# Tuning a nanobody against an ASCH domain protein

The target is an ASCH domain-containing protein from Cytophagales, possibly a single domain of the full protein. The binder is a 117-residue nanobody.

Target sequence: MATNKNRVKKYIAESINLEDIYYESILSKTKTTTIRIGYVIFNDITTNLTFNSKPTIKAIIKKLDYSKTFRALDKNDAVNDGYESVDKLKNDLKKYYPDIEDDSPLTIITFLPL

Starting nanobody: QVQLQESGGGLVQAGGSLRLSCKASGITVSSYYMTWYRQAPGKERELVALIKRNGGTTTVDSVKGRFTISRDNVQNTVYLEMNNLKPEDTAVYYCNALTIYSGEEYWGQGTQVTVSS

Predicted complex (target, then binder):
Amino acid sequence: MATNKNRVKKYIAESINLEDIYYESILSKTKTTTIRIGYVIFNDITTNLTFNSKPTIKAIIKKLDYSKTFRALDKNDAVNDGYESVDKLKNDLKKYYPDIEDDSPLTIITFLPL
Amino acid sequence: QVQLQESGGGLVQAGGSLRLSCKASGITVSSYYMTWYRQAPGKERELVALIKRNGGTTTVDSVKGRFTISRDNVQNTVYLEMNNLKPEDTAVYYCNALTIYSGEEYWGQGTQVTVSS
């Protein structure tokens, strides 16, 4: 899989794909964010949270936070993302993004289920 | 300084209509995602309708077909036309302005809508 390491660019997203394991925490609003590497933008504030085996959740985008790098993630970021600790969040991000580096820029997407 | 001033609330009988207004100053409403929220006693604030910068609108299912959000860019005002009102629509209605990229979010102080049975 090719990466964008040599060039930071904006990715236009039409939906947010998430693992099934987050479905319940999203509905209960204990997970209110998702984190992507790079700069993700949306053409529309309304979007769909999509899953492999769970129903699609309609949502709006409340905030796109481009201010964080991987190193800068903190406890509040982890809690909002549904994690007990920043270490747990970072370990999972490394699984999804094996080439992630401390200075990798992130998009923290805050969403609200409709 | 940004201000959102709601007006047009009041007491109305079930089946009636109201039009809420949100007059903005300090921002241009067409540059923001403008949203009406409502909060009934003892409940969390919930999104009711939004109008996008390009003019497209979205309403939640519970009010679809009854409520319409619109915008007047000359008057810098957003409206919520509420028809066929039901007692469950009783709430304080709040105007909200949001830019998701800069993280700016502004709220009005709210206007009470009370629908009697």
């Amino acid at each position: 899989m090719a990466t964008n390491k040599n060039r930071v660019k904006k990715y236009i997203a039409e939906s947010i794909n998430l693992e099934d394991i987050y479905y319940e925490s999203i509905l209960s609003k204990t997970k209110t964010t998702t984190i992507r590497i790079g700069y993700v933008i949306f053409n529309d504030i309304t979007t769909n949270l999509t899953f492999n085996s769970k129903p699609t959740i309609k949502a709006i985008i409340k905030k796109l936070d481009y201010s964080k790098t991987f190193r800068a993630l903190d406890k509040n970021d982890a809690v909002n993302d549904g994690y007990e600790s920043v270490d747990k969040l970072k370990n999972d991000l490394k699984k999804y993004y094996p080439d992630i580096e401390d200075d990798s820029p992130l998009t923290i997407i805050t969403f609200l289920p409709l | 300084q940004v201000q959102l001033q709601e007006s047009g609330g009041g007491l109305v009988q079930a089946g009636g209509s109201l039009r809420l207004s949100c007059k903005a100053s300090g921002i241009t409403v067409s540059s923001y995602y403008m949203t009406w929220y409502r909060q009934a006693p003892g409940k969390e604030r919930e999104l009711v309708a939004l109008i996008k910068r390009n003019g497209g609108t979205t309403t939640v299912d519970s009010v679809k077909g009854r409520f319409t959000i619109s915008r007047d860019n000359v008057q810098n005002t957003v409206y919520l036309e509420m028809n066929n009102l039901k007692p469950e629509d009783t709430a304080v209605y709040y105007c909200n302005a949001l830019t998701i990229y800069s993280g700016e979010e502004y709220w009005g102080q709210g206007t009470q809508v009370t629908v009697s049975s």

The site on the target consists of the strand residues Thr46, Ile60 through Leu64, and Leu112, with Asp44, Ile45, Tyr66 and Leu114 in loops. Numbering runs sequentially along each chain and follows no antibody scheme. Every structure here, and every gain, loss or tie, is computed rather than measured.

## 1. What does Y101N do in CDR3?

The binder's Tyr101 rests against the target's Leu64 and Tyr66. With asparagine there, predicted affinity falls below that of the starting design, and no reliable pose emerges. A small polar amide is probably a poor substitute for a ring on this hydrophobic patch.

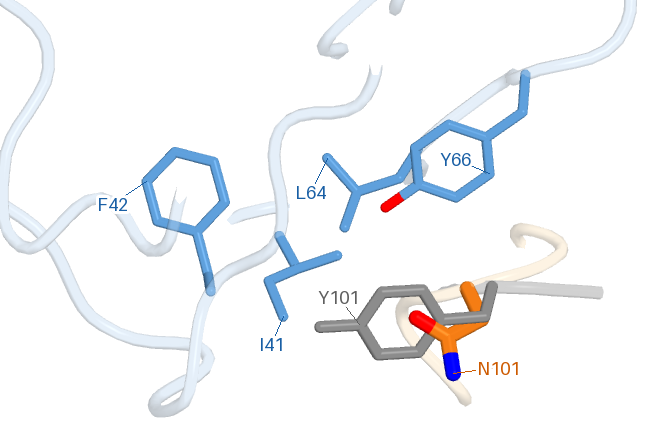
Y101N near target Ile41, Phe42, Leu64 and Tyr66, with the old side chain gray, the new one orange and target residues blue. The close-ups each come from a single predicted structure, whose polar contacts are dashed; the discussion ignores those that don't recur across predictions.

## 2. How does Y101V fare?

Valine replaces the same tyrosine beside target Leu64 and Tyr66. This variant comes out behind in the prediction, with its placement uncertain. Hydrophobicity alone seems insufficient, perhaps because valine lacks the ring's reach and flat face.

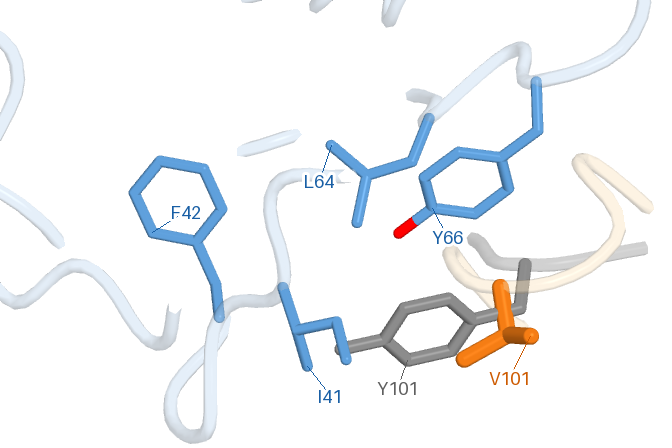
Y101V beside target Ile41, Phe42, Leu64 and Tyr66.

## 3. What happens with L50V in CDR2?

The binder's Leu50 leans on target Ile45. Predicted affinity falls when it becomes valine, and the complex cannot be modelled with confidence. The shorter side chain may no longer reach its partner.

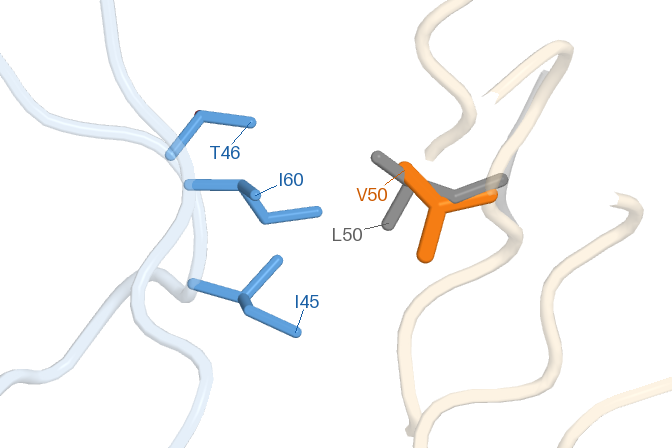
L50V with target Ile45, Thr46 and Ile60.

## 4. And the same swap in CDR3, L98V?

The binder's Leu98 lies against target Lys62. Valine puts the design behind in the prediction and leaves no trustworthy pose. Lysine has a long hydrocarbon stem, and a smaller neighbour plausibly covers less of it.

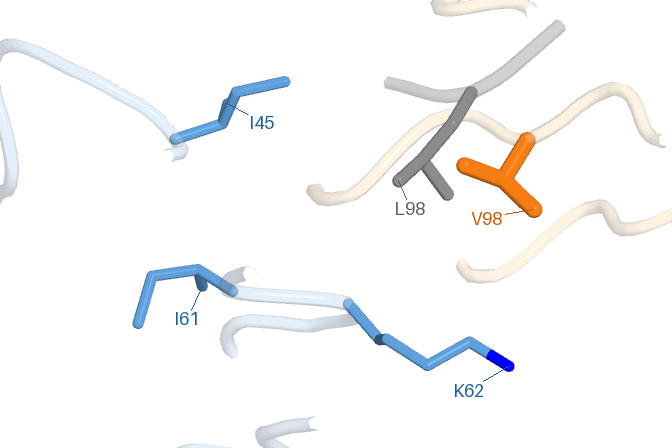
L98V with target Ile45, Ile61 and Lys62.

## 5. What follows from the charge reversal K52D?

The binder's Lys52, in CDR2, touches target Asp44 and forms a salt bridge with it. With aspartate, predicted affinity falls. The new contacts are uncertain, but replacing an attractive charge pair with a repulsive one is a likely cause.

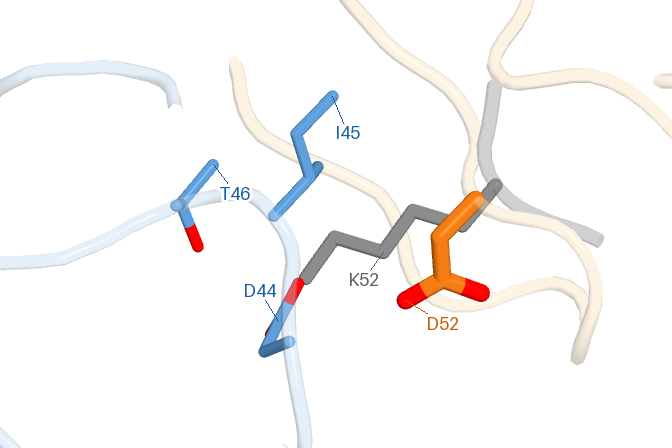
K52D beside target Asp44, Ile45 and Thr46.

## 6. How does CDR1 respond to Y33H?

The binder's Tyr33 sits against target Ile45. Histidine comes out ahead in the prediction, and this variant replaces the starting design as the running best. His33 still meets Ile45, while binder Thr58 loses its packing against target Thr46. The smaller ring may fit more easily, though the contacts do not explain the gain.

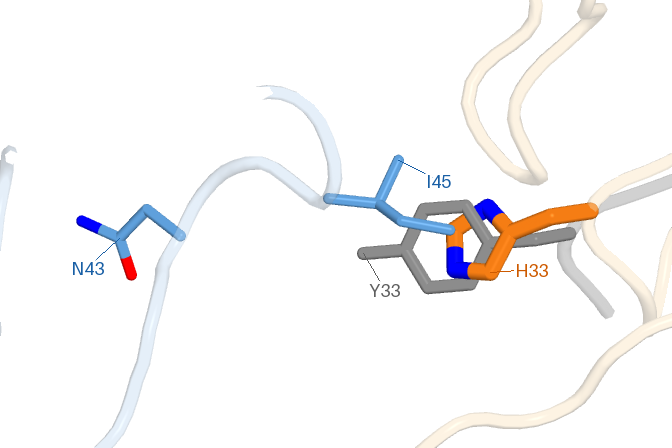
Y33H with target Asn43 and Ile45.

## 7. What does L50R bring?

Arginine replaces binder Leu50, the CDR2 neighbour of target Ile45. Predicted affinity falls steeply, and no dependable pose is found. A long, charged side chain probably suits this nonpolar spot badly. Taken with valine, it suggests that both size and hydrophobicity matter.

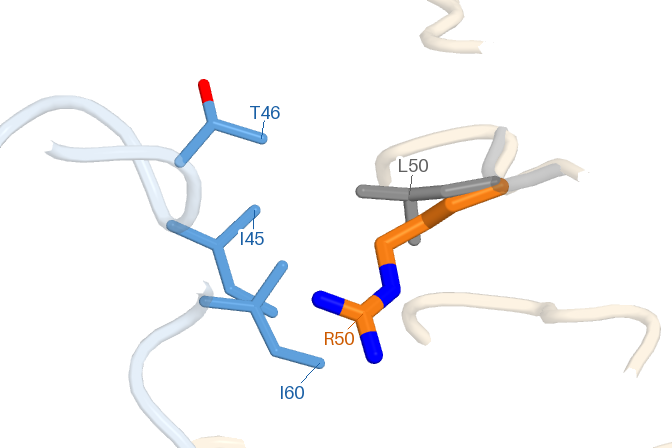
L50R laid onto the earlier design's pose, with target Ile45, Thr46 and Ile60.

## 8. Where does L98Y lead?

Tyrosine replaces binder Leu98, which lies along target Lys62. Predicted affinity rises sharply, and the mutation joins Y33H in the running best. Tyr98 keeps the Lys62 contact and adds a hydrogen bond to the backbone of target Ile61. Either the broader ring or that bond could account for the gain.

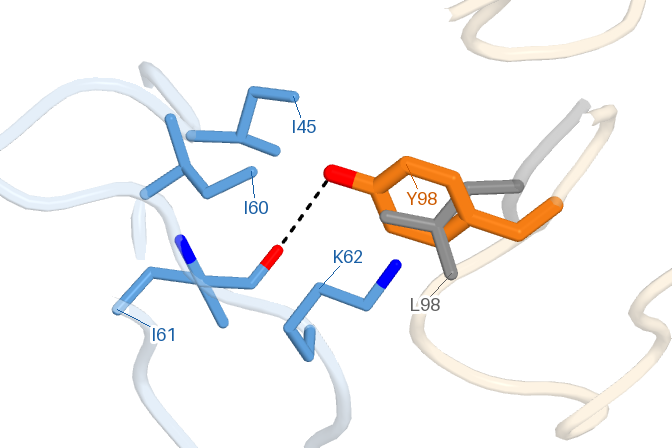
L98Y among target Ile45, Ile60, Ile61 and Lys62.

## 9. What do T58F and Y98R do together?

The binder's Thr58, in CDR2, only grazes target Thr46 and Leu114, while its Tyr98 touches target Lys62 and bonds to the Ile61 backbone. The pair comes out far behind in the prediction.

Phe58 presses against target Thr46, Lys58 and Leu114, and binder Glu44 gains a salt bridge to target Lys29. Arg98, however, puts a positive charge against Lys62, which loses its hydrogen bond with binder Tyr37 and its salt bridge with binder Glu105. Binder Leu47 also leaves target Leu112. Repulsion is a plausible cause, though neither mutation is tested alone.

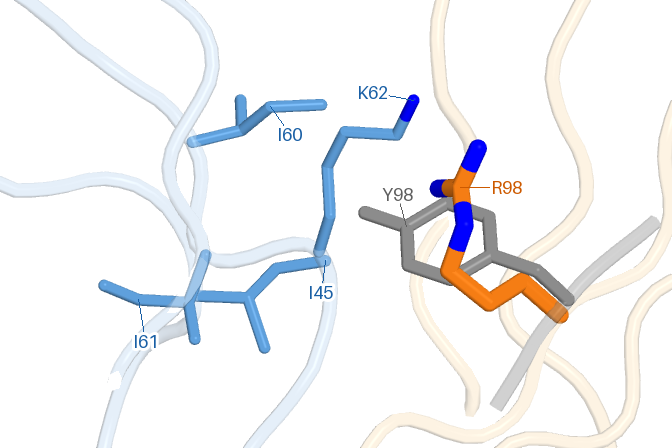
Y98R among target Ile45, Ile60, Ile61 and Lys62.

## 10. How about T99Q with Y101L?

In the binder's CDR3, Thr99 just brushes target Lys62, and Tyr101 covers target Leu64 and Tyr66. Predicted affinity falls a long way, with no clear pose. Losing the ring would fit the earlier results at position 101, but the glutamine may contribute.

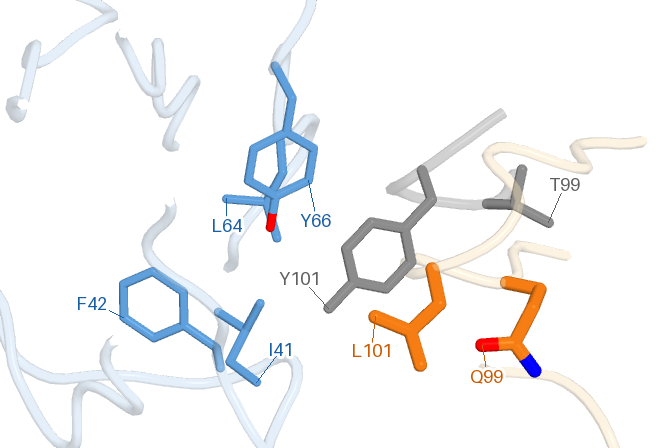
Y101L and T99Q, with target Ile41, Phe42, Leu64 and Tyr66.

## 11. What is the effect of I100E?

The binder's Ile100, in CDR3, contacts target Ile45, Ile61, Lys62 and Leu64, and its backbone hydrogen-bonds to that of Leu64. Predicted affinity is about level with glutamate, so the running best keeps isoleucine. Glu100 loses the Ile61 and Lys62 contacts but retains Ile45, Leu64 and the backbone bond, which may be enough to absorb the change.

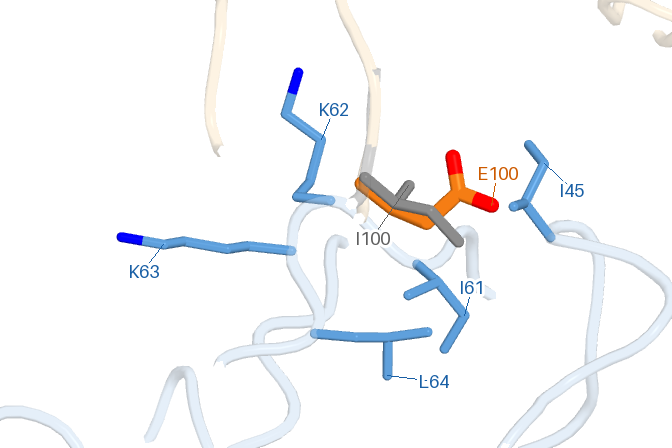
I100E with target Ile45 and Ile61 through Leu64.

## 12. What comes of K52M with T58M?

In the running best, Lys52 forms a salt bridge with target Asp44, touches Ile45 and Thr46, and hydrogen-bonds to Thr46. Binder Thr58 skims target Thr46 and Leu114. The double methionine variant lands far behind in the prediction.

Met52 keeps only Ile45, Met58 settles against Thr46 and Leu114, and binder Glu44 pairs with target Lys29. These additions probably cannot repay the loss of lysine's polar bonds, although the mutations' effects are not separated.

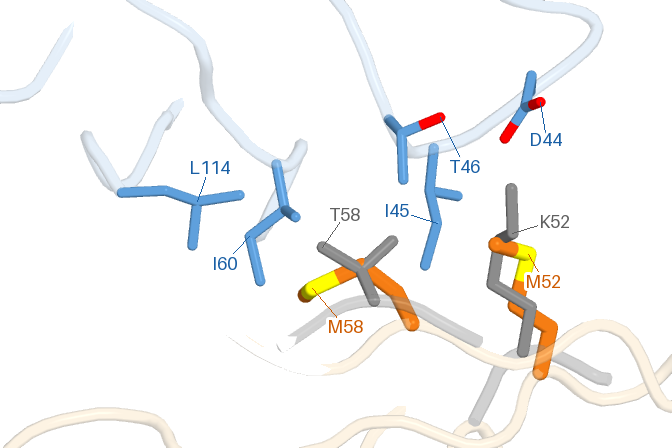
K52M and T58M, with target Asp44, Ile45, Thr46, Ile60 and Leu114.

## 13. How do Y98F and T99D combine?

The binder's Tyr98 bonds to the backbone of target Ile61 and lies on target Lys62, which binder Thr99 scarcely reaches. Predicted affinity rises, and both mutations enter the running best.

Phe98 gives up the hydrogen bond and nestles against target Ile45, Ile60 and Lys62, while binder Ile100 gains contact with target Lys63. Asp99 remains at the fringe of Lys62. The tyrosine hydroxyl thus looks dispensable. The gain could come from nonpolar packing, from an added negative charge near lysine, or from both.

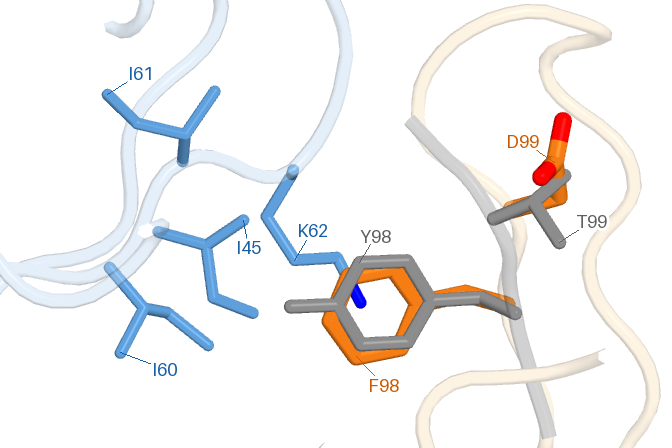
Y98F and T99D, with target Ile45, Ile60, Ile61 and Lys62.

## 14. What about L50S plus Y101S?

Serines replace binder Leu50, next to target Ile45, and binder Tyr101, next to target Leu64 and Tyr66. The prediction puts this variant far behind and cannot place it reliably. Small polar side chains likely leave both hydrophobic patches poorly covered.

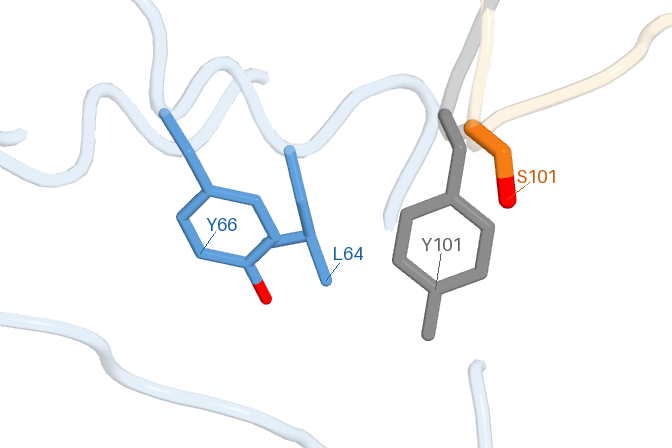
Y101S laid onto the earlier design's pose, with target Leu64 and Tyr66.

## 15. What does E105L change?

The binder's Glu105, in CDR3, forms a salt bridge with target Lys62. With leucine, predicted affinity falls heavily and the pose is unresolved. Leucine cannot balance the lysine's charge, which suggests that this pairing helps anchor the interface.

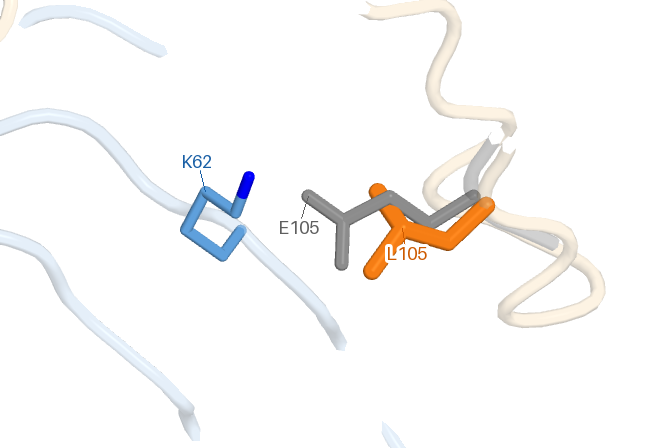
E105L laid onto the earlier design's pose, with target Lys62.

## 16. How does I100M compare?

The binder's Ile100 now touches target Ile45 and Ile61 through Leu64, with its backbone bond to Leu64. Methionine comes out behind in the prediction. It keeps that bond and trades Lys62 for target Phe42. Binder Leu47 gains target Leu114, and binder Tyr101 reaches target Ile41 and bonds to the Phe42 backbone. These contacts do not explain the decline, especially as glutamate also lets go of Lys62 without clear cost.

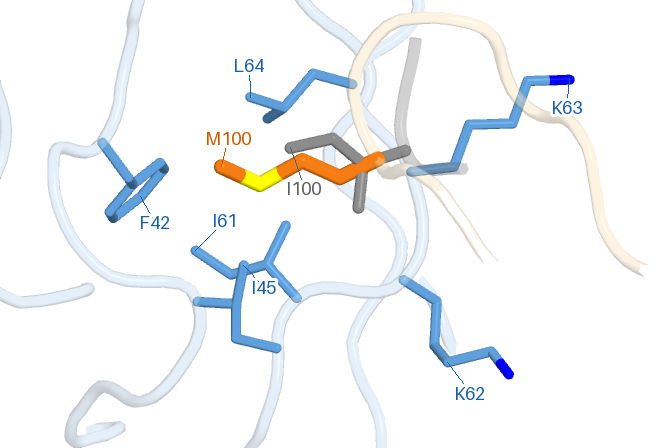
I100M with target Phe42, Ile45 and Ile61 through Leu64.

## 17. What results from I100P with Y101Q?

The binder's Ile100 lies against target Ile45 and the strand from Ile61 to Leu64, bonding to its backbone, while binder Tyr101 covers target Leu64 and Tyr66. Predicted affinity falls, and the pose shifts.

Both new residues are modelled with backbone hydrogen bonds to target Phe42. Pro100 touches target Phe42 and Asp44, and Gln101 touches and bonds to target Asn43. Binder Phe98 trades target Ile60 for Ile61, and binder Leu47 picks up Ile60. Target Lys62 loses its salt bridge to binder Glu105 and now only rests against binder Tyr37. Proline lacks a backbone NH, which may undo the strand pairing, but the missing tyrosine could matter as much.

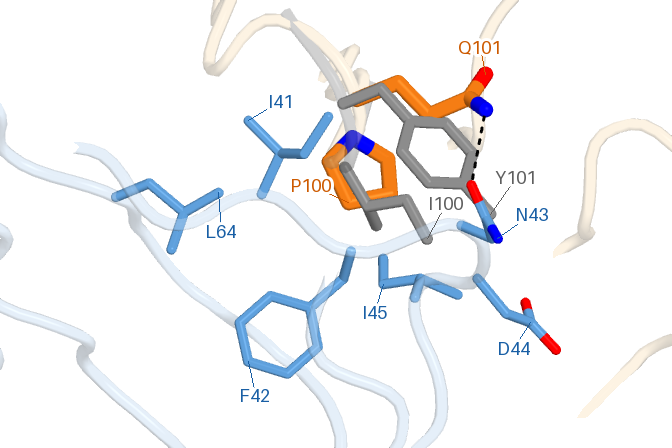
I100P and Y101Q, with the old binder laid onto the new pose beside target Ile41 through Ile45 and Leu64.

## 18. What does Y101R do?

Arginine takes the place of binder Tyr101 on target Leu64 and Tyr66. Predicted affinity falls sharply, without a credible pose. Arginine has ample length, but its charge and flexibility probably make it a poor match for this patch.

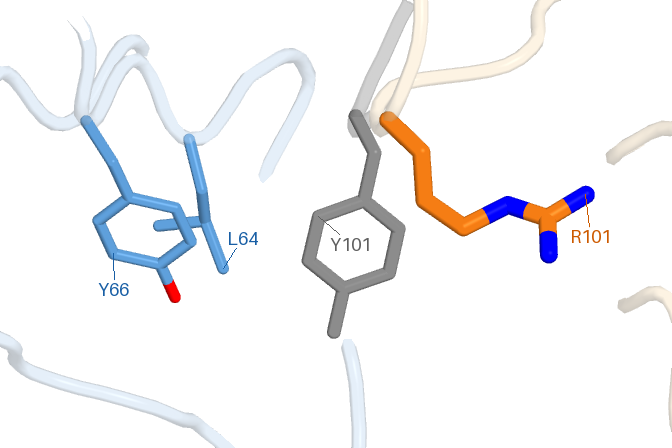
Y101R laid onto the earlier design's pose, with target Leu64 and Tyr66.

## 19. How does Y101S fare alone?

Serine replaces the binder's ring on target Leu64 and Tyr66, this time with binder Leu50 intact. The variant comes out far behind in the prediction, its position uncertain. This mutation is therefore costly even without L50S, presumably through lost aromatic packing.

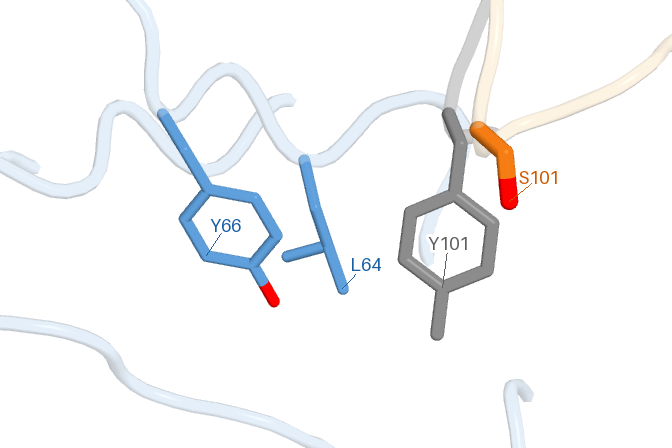
Y101S laid onto the earlier design's pose, beside target Leu64 and Tyr66.

## Which design is best overall?

Variant 13 is, carrying Y33H, L98F and T99D relative to the start. Its predicted affinity is far above the starting design's, and its interface is modelled with moderate confidence.

Final nanobody: QVQLQESGGGLVQAGGSLRLSCKASGITVSSYHMTWYRQAPGKERELVALIKRNGGTTTVDSVKGRFTISRDNVQNTVYLEMNNLKPEDTAVYYCNAFDIYSGEEYWGQGTQVTVSS

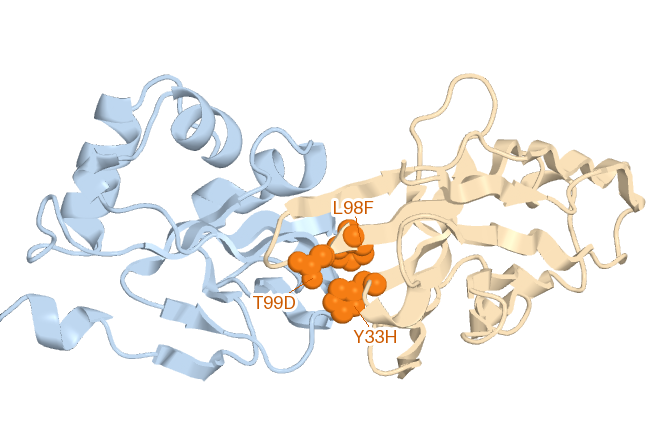
The whole final complex, with the target pale blue, the binder pale orange and side chains that differ from the start as orange spheres.

## What does this target want from a binder?

The predictions favor aromatic rings in CDR3. At binder position 98, tyrosine or phenylalanine lies against target Lys62, with phenylalanine also covering Ile45 and Ile60 and doing best in company with binder Asp99. At 101 they favor tyrosine over target Leu64 and Tyr66, since every variant that replaces it falls behind. Between them, position 100 pairs with the Leu64 backbone and accepts isoleucine or glutamate better than methionine. Around target Ile45, the preferred binder residues are leucine at 50 and histidine at 33.

They also favor matched polar partners: binder Lys52 for target Asp44 and Thr46, and binder Glu105, supported by framework Tyr37, for target Lys62. The predictions argue against removing those charges, placing a positive charge beside Lys62, shrinking positions 50, 98 or 101, or putting arginine on the hydrophobic patches. Extra contacts do not guarantee higher predicted affinity, as added bulk at binder position 58 rescues neither variant that carries it.